# Side-chain changes in a minibinder against antibiotic biosynthesis monooxygenase

The target is antibiotic biosynthesis monooxygenase from Actinomycetota.

Target sequence: MILEIACIEIAPENHEAFRTAITRAVDQELSASPGFIDFTLHQGIERPEAYQLHIRWETLEDHTIGFRESERFTAWREIIGGFFVAPPSLEHWSTN

Starting binder sequence: QSLSQRLAGEFARKMLARMSEEEKDAVLAIIREPGGSKKIKELIREYAESDPELRRIYEALKRVNPVADDILIDNVQWHILSRR

Folding the sequences together gives this model.
């Protein structure tokens, strides 16, 4: 089991639009990807412009190959990618 | 920010400095196609293979980040969009 943590930043005026878009992107695309386990969205308290996406996958390759090289990822990026005001960061963590 | 973010940003900026606006538009269009991320990862590797400065950055990033290709495509896309 792998935890993906993606950090993004959005413009202040776009918070509500982003929350609507990410809910749709998760429901329509991410949750249907093989190996997806769950998703939680976290907004920064010290940095409210920042969000962390916490996504659990059965394997690393379910994310990096199965999802990111798929048509679902293309659709996912189309829904939410325009909100980013800084390059996203991406890390993976094991639960040993 | 992190070393990985600094290296990926440096790579993206240098790669894009070698591209025309038409080539940048093509990258954005390819990313939206099915299988587009895979095609852009291959393009990034081609730039790293052909340019010694980009190769140095790419190799440094690969040593510190096992998903370097994914953060590079994210950075390339963002840097194109942020200049528009």
């Amino acid at each position: 089991m792998i935890l993906e943590i993606a950090c993004i930043e959005i413009a202040p005026e776009n918070h509500e639009a982003f929350r609507t878009a990410i809910t749709r992107a998760v429901d329509q695309e991410l949750s249907a990807s093989p190996g997806f386990i769950d998703f939680t969205l976290h907004q920064g308290i010290e940095r409210p412009e920042a969000y962390q996406l916490h996504i659990r996958w059965e394997t690393l390759e379910d994310h990096t190959i199965g999802f990111r090289e798929s048509e679902r990822f293309t659709a996912w990026r189309e829904i939410i990618g325009g909100f980013f005001v800084a390059p996203p960061s991406l890390e993976h963590w094991s639960t040993n | 920010q992190s070393l990985s973010q600094r290296l990926a940003g440096e790579f993206a900026r240098k790669m894009l400095a070698r591209m025309s606006e038409e080539e940048k538009d093509a990258v954005l269009a390819i990313i939206r196609e099915p299988g587009g991320s895979k095609k852009i990862k291959e393009l990034i590797r081609e730039y790293a293979e052909s340019d010694p400065e980009l190769r140095r950055i790419y190799e440094a990033l690969k040593r510190v980040n096992p998903v370097a290709d994914d953060i590079l495509i994210d950075n390339v896309q963002w840097h194109i969009l942020s200049r528009r």

Every structure, gain, loss and neutral effect described here is a computational estimate rather than a measurement.

## Glutamate in place of Asp74

The first variant lengthens an acidic side chain in binder helix 5. The starting design, our initial baseline, cannot be placed reliably on the target, so Asp74 has no assignable contacts. Relative to the baseline, the variant is predicted to bind about the same. Its placement is equally uncertain, and the change is dropped.

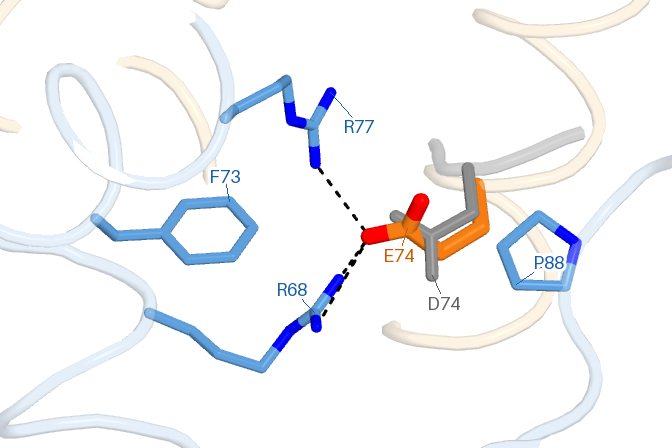
Glutamate (orange) in place of binder Asp74 (gray), with target Arg68, Phe73, Arg77 and Pro88 (blue). Here and below, any dashes link polar atoms that lie close in one sampled model; the discussion ignores those that don't recur across predictions.

## Leucine in place of Ile71

Binder Ile71, also in helix 5 and without defined contacts, becomes its isomer leucine. The model suggests that this leaves affinity about where it was. Leucine only grazes target Pro88, probably too lightly to matter, and isoleucine stays.

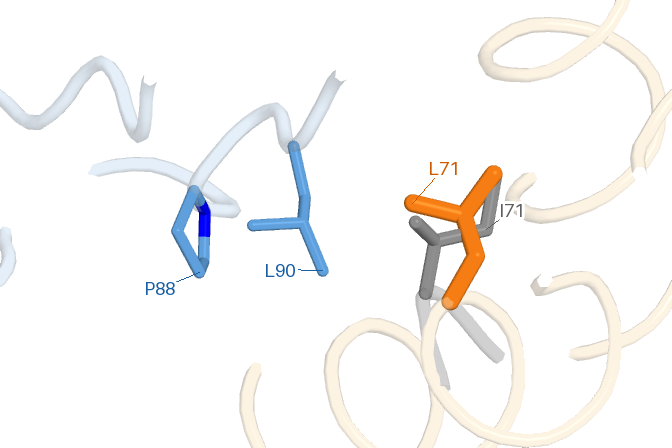
Leucine in place of binder Ile71, with target Pro88 and Leu90.

## Leucine in place of Ile73, glycine in place of Asn75, tyrosine in place of Gln77

These changes all fall in binder helix 5, whose partners are still undefined. Together they seem to help predicted binding, and the variant becomes the baseline.

Binder Tyr77 lies against target Arg77, while Leu73 brushes target Arg68 and Arg77, and Gly75 brushes target Pro87. An aromatic ring offers arginine a broad packing surface, which may help seat the helix, but no single change can be credited.

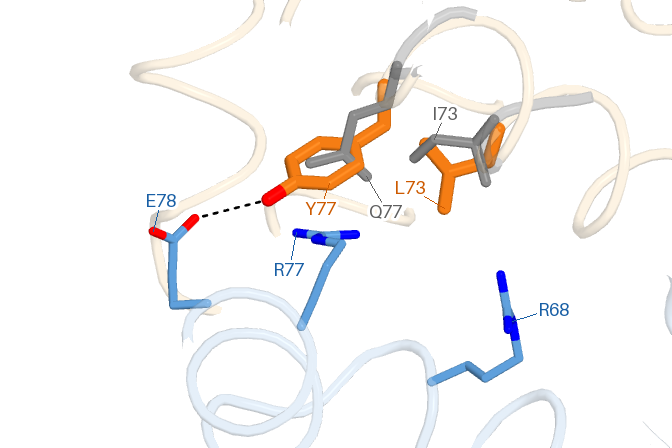
Tyrosine in place of binder Gln77 and leucine in place of Ile73, with target Arg68, Arg77 and Glu78.

## Serine in place of Lys38

Lys38, in binder helix 3, makes only glancing contact with target Glu69. The serine variant is expected to show binding on par with the baseline. Serine finds no lasting partner, although binder Trp78 gains packing with target Arg77 and a hydrogen bond to the backbone of target Gly81. The lysine apparently contributes little here, or the new contacts offset its loss. The baseline stands.

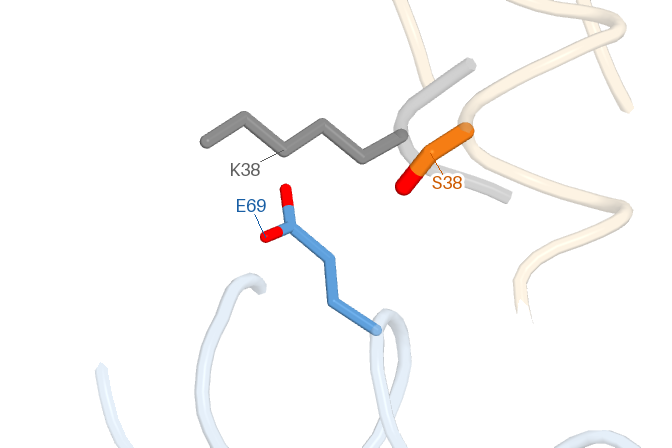
Serine in place of binder Lys38, with target Glu69.

## Glutamate in place of Asp74, on the current baseline

Binder Asp74 now forms a salt bridge with target Arg68. Relative to this baseline, the glutamate variant is predicted to bind far better, and it is carried forward.

Glu74 packs against target Arg68 and forms salt bridges with both Arg68 and Arg77, plausibly because its extra methylene extends its reach. Elsewhere, binder Gly35, Ser37 and Lys41 gain contacts with target Thr74, Phe73 and Thr64, respectively, while binder Ile31 and Arg32 lose contacts with target Arg77 and Glu78. The same change is neutral in the starting design, suggesting that reach pays only once the helix is seated.

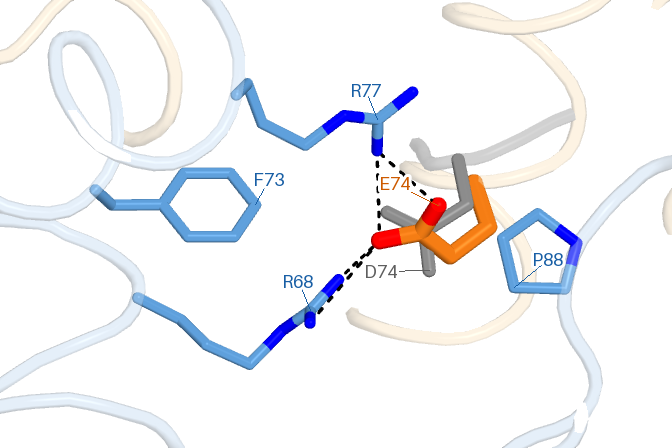
Glutamate in place of binder Asp74, with target Arg68, Phe73, Arg77 and Pro88.

## Phenylalanine in place of His79

His79 sits in binder helix 5 without persistent target contact. The model suggests that phenylalanine leaves affinity far lower than before, so histidine stays. The binder no longer has a reliable placement. Direct contacts do not explain this; an effect on the binder's own fold is one possibility.

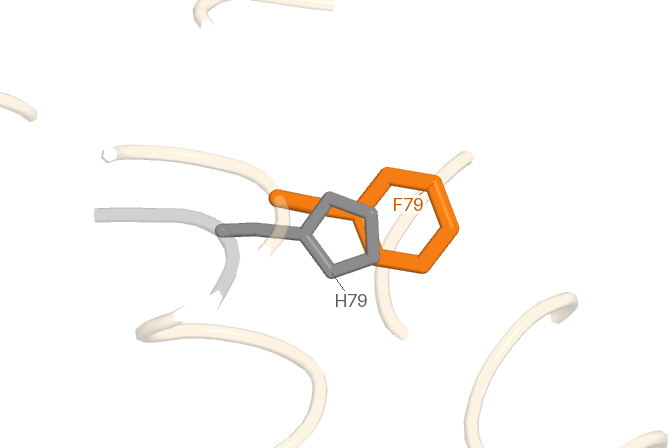
Phenylalanine in place of binder His79, with no target residue near enough to show.

## Threonine in place of Ser37, glutamine in place of Asp70, phenylalanine in place of Trp78

In binder helix 3, Ser37 hydrogen-bonds to the backbone of target Arg68 and touches target Phe73. In helix 5, Asp70 meets target Thr64 and forms a salt bridge with Arg68, while Trp78 covers the target loop from Phe84 to Pro87. The combination seems to hurt predicted binding greatly and is discarded.

No dependable arrangement of the complex remains. A lost charge pair and a smaller ring against the nonpolar loop are plausible causes, though the three effects cannot be separated.

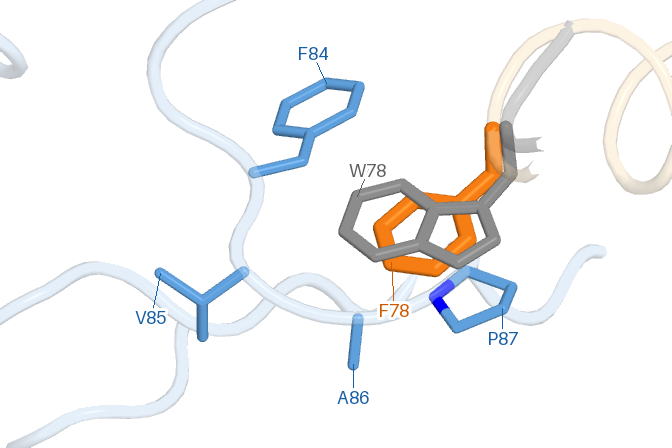
Phenylalanine in place of binder Trp78, with target Phe84, Val85, Ala86 and Pro87.

## Aspartate in place of Gly75

Gly75, in binder helix 5, has no regular partner in this baseline. The aspartate variant is expected to show much weaker binding, and glycine is retained. The binder's position becomes uncertain, so no new contacts can be read. Perhaps a charged side chain fits poorly near target Pro87 and Pro88, which offer no compensating charge.

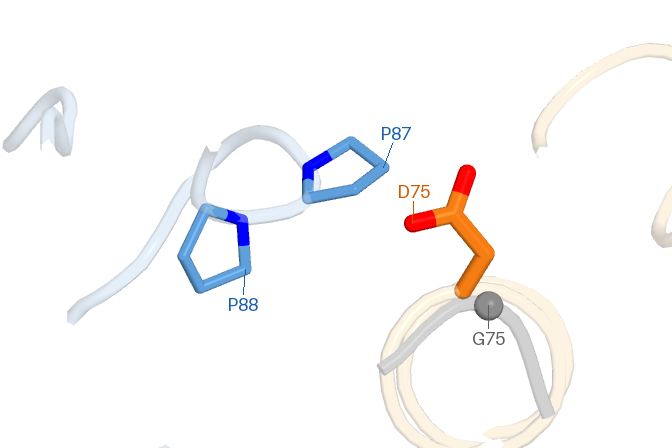
Aspartate in place of binder Gly75, with target Pro87 and Pro88.

## Phenylalanine in place of Asp70, glutamine in place of Tyr77

Binder Asp70 touches target Thr64 and pairs with Arg68; binder Tyr77 rests against target Phe73 and Arg77. Relative to the baseline, the double change is predicted to bind better, and both residues are kept.

Phe70 spreads across target His63, Thr64, Arg68, Leu90 and His92. Gln77 keeps the tyrosine's packing partners and adds hydrogen bonds to target Arg68 and Arg77. Among other shifts, binder Ser37 trades target Phe73 for Glu69. Broader packing and new hydrogen bonds together appear to outweigh the lost salt bridge.

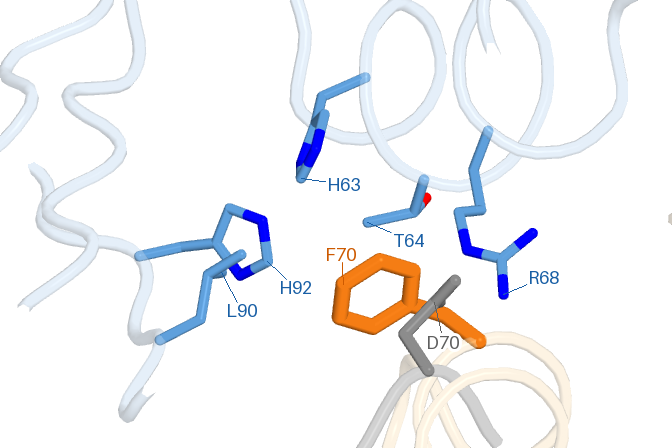
Phenylalanine in place of binder Asp70, with target His63, Thr64, Arg68, Leu90 and His92.

## Lysine in place of Pro34, glutamate in place of Leu81

Pro34, in a binder loop, lies against target Glu71, and Leu81, in helix 5, scarcely reaches target Arg77. The model suggests that the pair of changes leaves affinity higher than before, making this the baseline.

Lys34 keeps the contact with target Glu71, without a salt bridge. Glu81 both packs and forms a salt bridge with target Arg77. Binder Gln5 also engages target Pro88 and Ser89, while some hydrogen bonds to target Thr74 and Arg77 disappear. Each new charge faces an opposite one, a likely source of the shared gain.

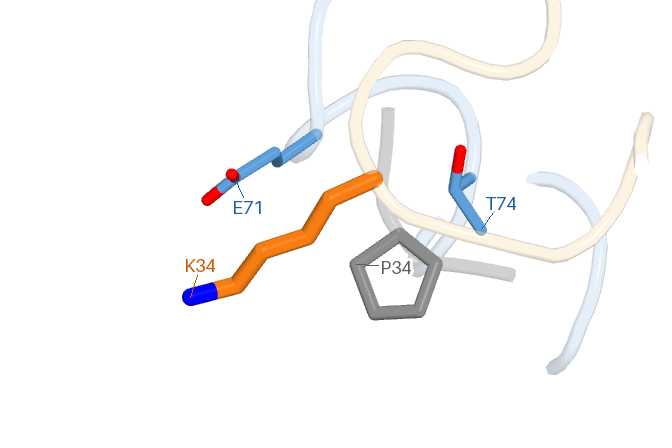
Lysine in place of binder Pro34, with target Glu71 and Thr74.

## Leucine in place of Ser37, isoleucine in place of Leu73

Binder Ser37 hydrogen-bonds to target Arg68 and touches Glu69. Binder Leu73 holds the same arginine through packing and a backbone hydrogen bond. These changes seem to hurt predicted binding severely, and neither is kept.

The complex loses its defined geometry. Leucine lacks serine's hydroxyl, and isoleucine branches closer to the backbone than leucine, so either could disturb the fit around target Arg68.

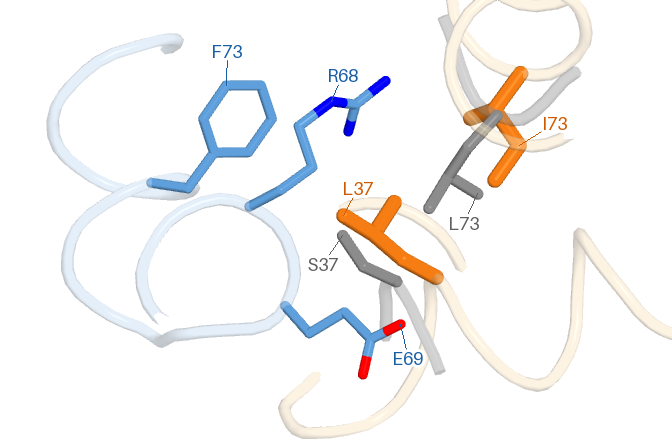
Leucine in place of binder Ser37 and isoleucine in place of Leu73, with target Arg68, Glu69 and Phe73.

## Arginine in place of Lys41, lysine in place of Glu74, leucine in place of Glu81

Binder Lys41, in helix 3, forms a salt bridge with target Glu69; binder Glu74 and Glu81 do so with target Arg68 and Arg77, respectively. The variant is expected to show far weaker binding than the baseline and is set aside.

It cannot be positioned with confidence. Arginine preserves the charge at position 41, so the likelier causes are the removal of two acids and the arrival of a positive charge beside the target's arginines.

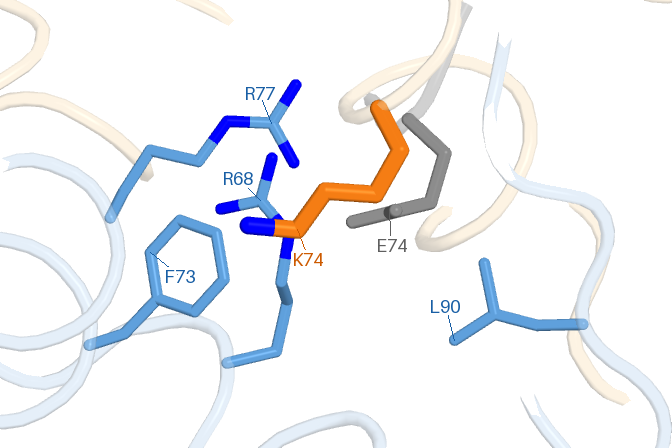
Lysine in place of binder Glu74, laid onto the baseline's pose, with target Arg68, Phe73, Arg77 and Leu90.

## Methionine in place of Ile31

Ile31, in binder helix 2, just skims target Thr74. Relative to the baseline, the methionine variant is predicted to bind about the same. Its contact is equally faint, suggesting that this peripheral site accepts either nonpolar residue. Isoleucine remains.

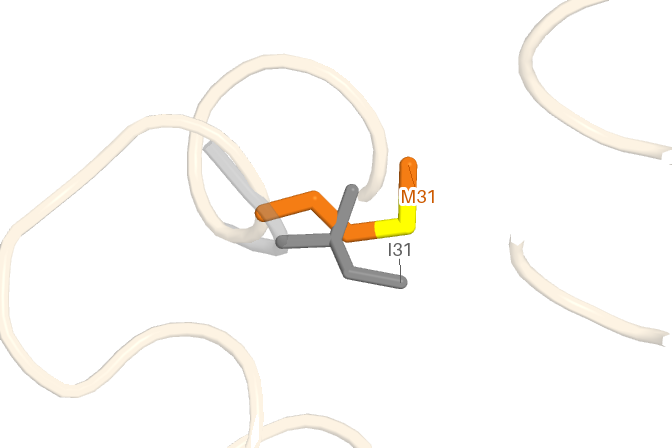
Methionine in place of binder Ile31, with no target residue near enough to show.

## Glutamine in place of Glu74, tyrosine in place of Trp78

Binder Glu74 pairs with target Arg68, and binder Trp78 spans target Phe84, Val85, Ala86 and Pro87. The model suggests that these changes leave affinity much lower than before, and the baseline holds.

Gln74 still lies against target Arg68, but a hydrogen bond replaces the salt bridge. Tyr78 reaches only target Pro87. Both changes look conservative, yet one surrenders charge and the other nonpolar coverage, and either loss could be costly.

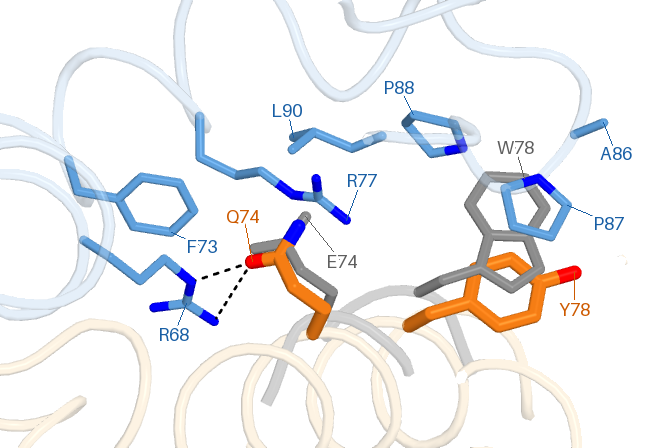
Tyrosine in place of binder Trp78 and glutamine in place of Glu74, with target residues including Arg68, Arg77, Ala86 and Pro87.

## Isoleucine in place of Lys34 and Ser37, tyrosine in place of Phe70

Binder Lys34 touches target Glu71, Ser37 hydrogen-bonds to target Arg68, and Phe70 covers the patch around target His63. The three changes seem to hurt predicted binding greatly and are dropped.

Ile34 and Tyr70 retain their predecessors' partners. Ile37 meets target Glu69 and Phe73 but loses the hydrogen bond, and binder Gln5 and Glu81 lose packing. The missing bond may matter, as both variants with a nonpolar residue 37 fare badly, although neither isolates it.

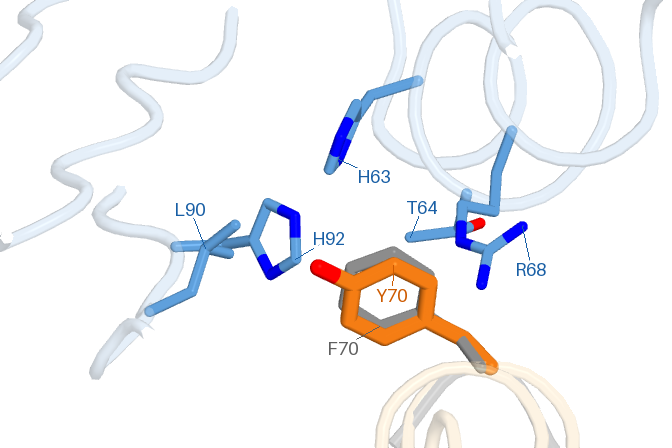
Tyrosine in place of binder Phe70, with target His63, Thr64, Arg68, Leu90 and His92.

## Leucine in place of Gln5, aspartate in place of Glu81

Gln5, in binder helix 1, hydrogen-bonds to the backbone of target Pro88 and touches Ser89. Binder Glu81 packs and pairs with target Arg77. The variant is expected to show weaker binding than the baseline and is not adopted.

Leu5 keeps only the contact with target Ser89, and Asp81 only the salt bridge. Binder Lys41 also loses packing with target Glu69. Glutamine's amide, glutamate's length or both probably contribute.

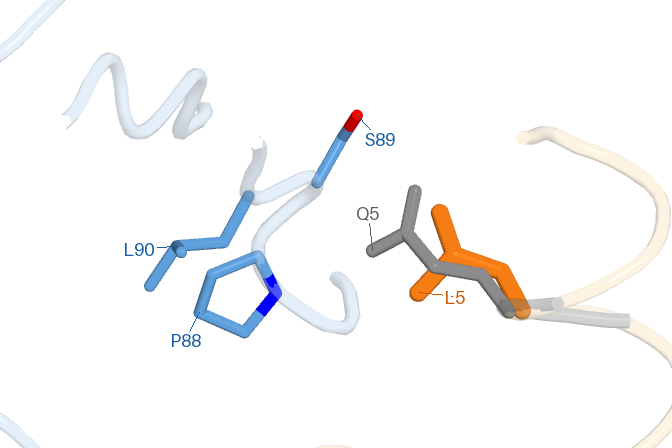
Leucine in place of binder Gln5, with target Pro88, Ser89 and Leu90.

## Isoleucine in place of Phe70, methionine in place of Glu81

Binder Phe70 contacts target His63, Thr64, Arg68 and His92, while binder Glu81 pairs with target Arg77. Relative to the baseline, this variant is predicted to bind far worse, so both residues stay as they are.

Ile70 misses both target histidines, and Met81 touches target Arg77 without a salt bridge. Binder Ile71 gains target Leu90, but binder Ser37 and Lys41 lose contacts. Hydrophobicity alone appears unable to replace the ring and the charge together.

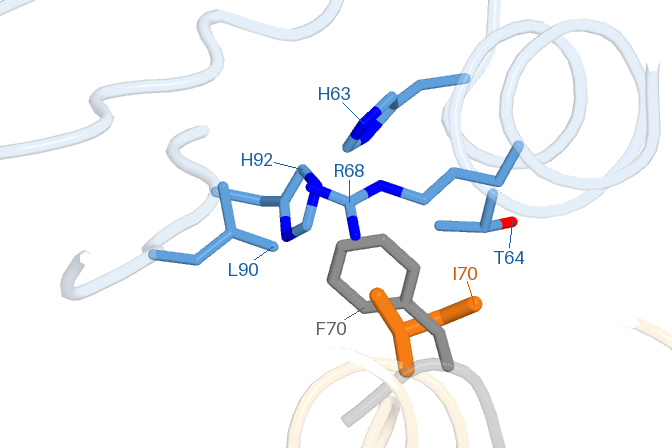
Isoleucine in place of binder Phe70, with target His63, Thr64, Arg68, Leu90 and His92.

## Glutamine in place of Phe70

Here binder Phe70, lying across the same target patch, changes alone. Glutamine seems to hurt predicted binding greatly, and phenylalanine is retained.

Gln70 hydrogen-bonds to target His63 and still meets Thr64 and Arg68, but packs against neither target histidine. Binder Gln5 loses its hydrogen bond, and binder Lys38 and Lys41 lose packing with target Glu69, while a few contacts form elsewhere. This variant isolates the value of Phe70, which probably lies in its broad, flat, nonpolar face.

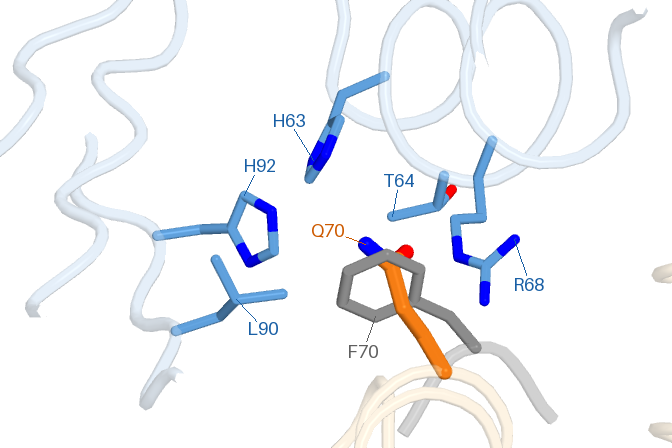
Glutamine in place of binder Phe70, with target His63, Thr64, Arg68, Leu90 and His92.

## Glycine in place of Glu33, arginine in place of Tyr47

Glu33, in a binder loop, grazes target Thr74, and Tyr47, in binder helix 3, has no lasting target contact. The model suggests that these changes leave affinity higher than before, and both are kept.

Gly33 only brushes target Glu71 and Thr74, Arg47 finds no partner, and binder Lys34 loses its packing with target Glu71. The contacts do not explain the gain, although removing an acid near that target glutamate might ease repulsion.

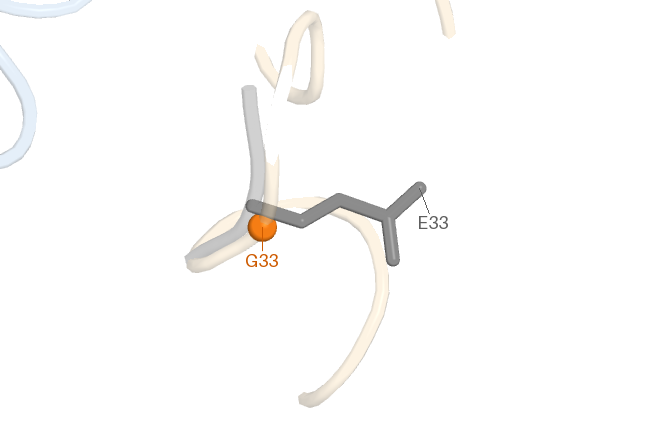
Glycine in place of binder Glu33, with no target residue near enough to show.

## The resulting design

This last variant is the best overall, with a confidently modelled interface and far better predicted binding than the starting design.

Final binder sequence: QSLSQRLAGEFARKMLARMSEEEKDAVLAIIRGKGGSKKIKELIRERAESDPELRRIYEALKRVNPVADFILLEGVQWHIESRR

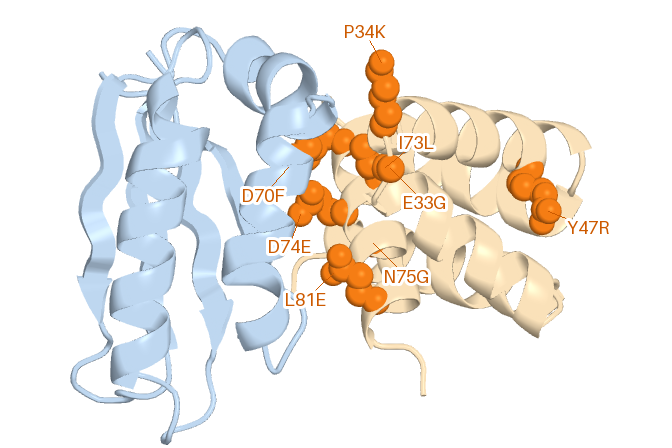
The whole final complex, with the target pale blue, the binder pale orange and side chains that differ from the start as orange spheres.

## What this target wants from a binder

The predictions favor an interface carried by binder helix 5 and organized around target Arg68 and Arg77. Glutamates at binder positions 74 and 81 supply both charge and enough length to pack against these arginines, supported by Leu73 and the hydrogen-bonding Gln77. Two binder rings cover neighboring surfaces: phenylalanine at 70 on the patch containing target His63 and His92, and tryptophan at 78 on target Ala86 and Pro87. Among these, the evidence is firmest for Phe70 and Glu74, whose effects are isolated by single changes.

Around this core, the predictions favor polar binder residues: serine at 37 to hydrogen-bond with target Arg68, lysine at 41 to pair with target Glu69, and glutamine at 5 to reach the backbone of target Pro88.

They disfavor glutamine at binder position 70, aspartate at 75 and phenylalanine at 79, even though the last two sites lack steady target contacts. Combined changes also argue, less directly, against removing the negative charge at 74 or 81, shrinking the ring at 78, or putting a bulky nonpolar side chain at 37.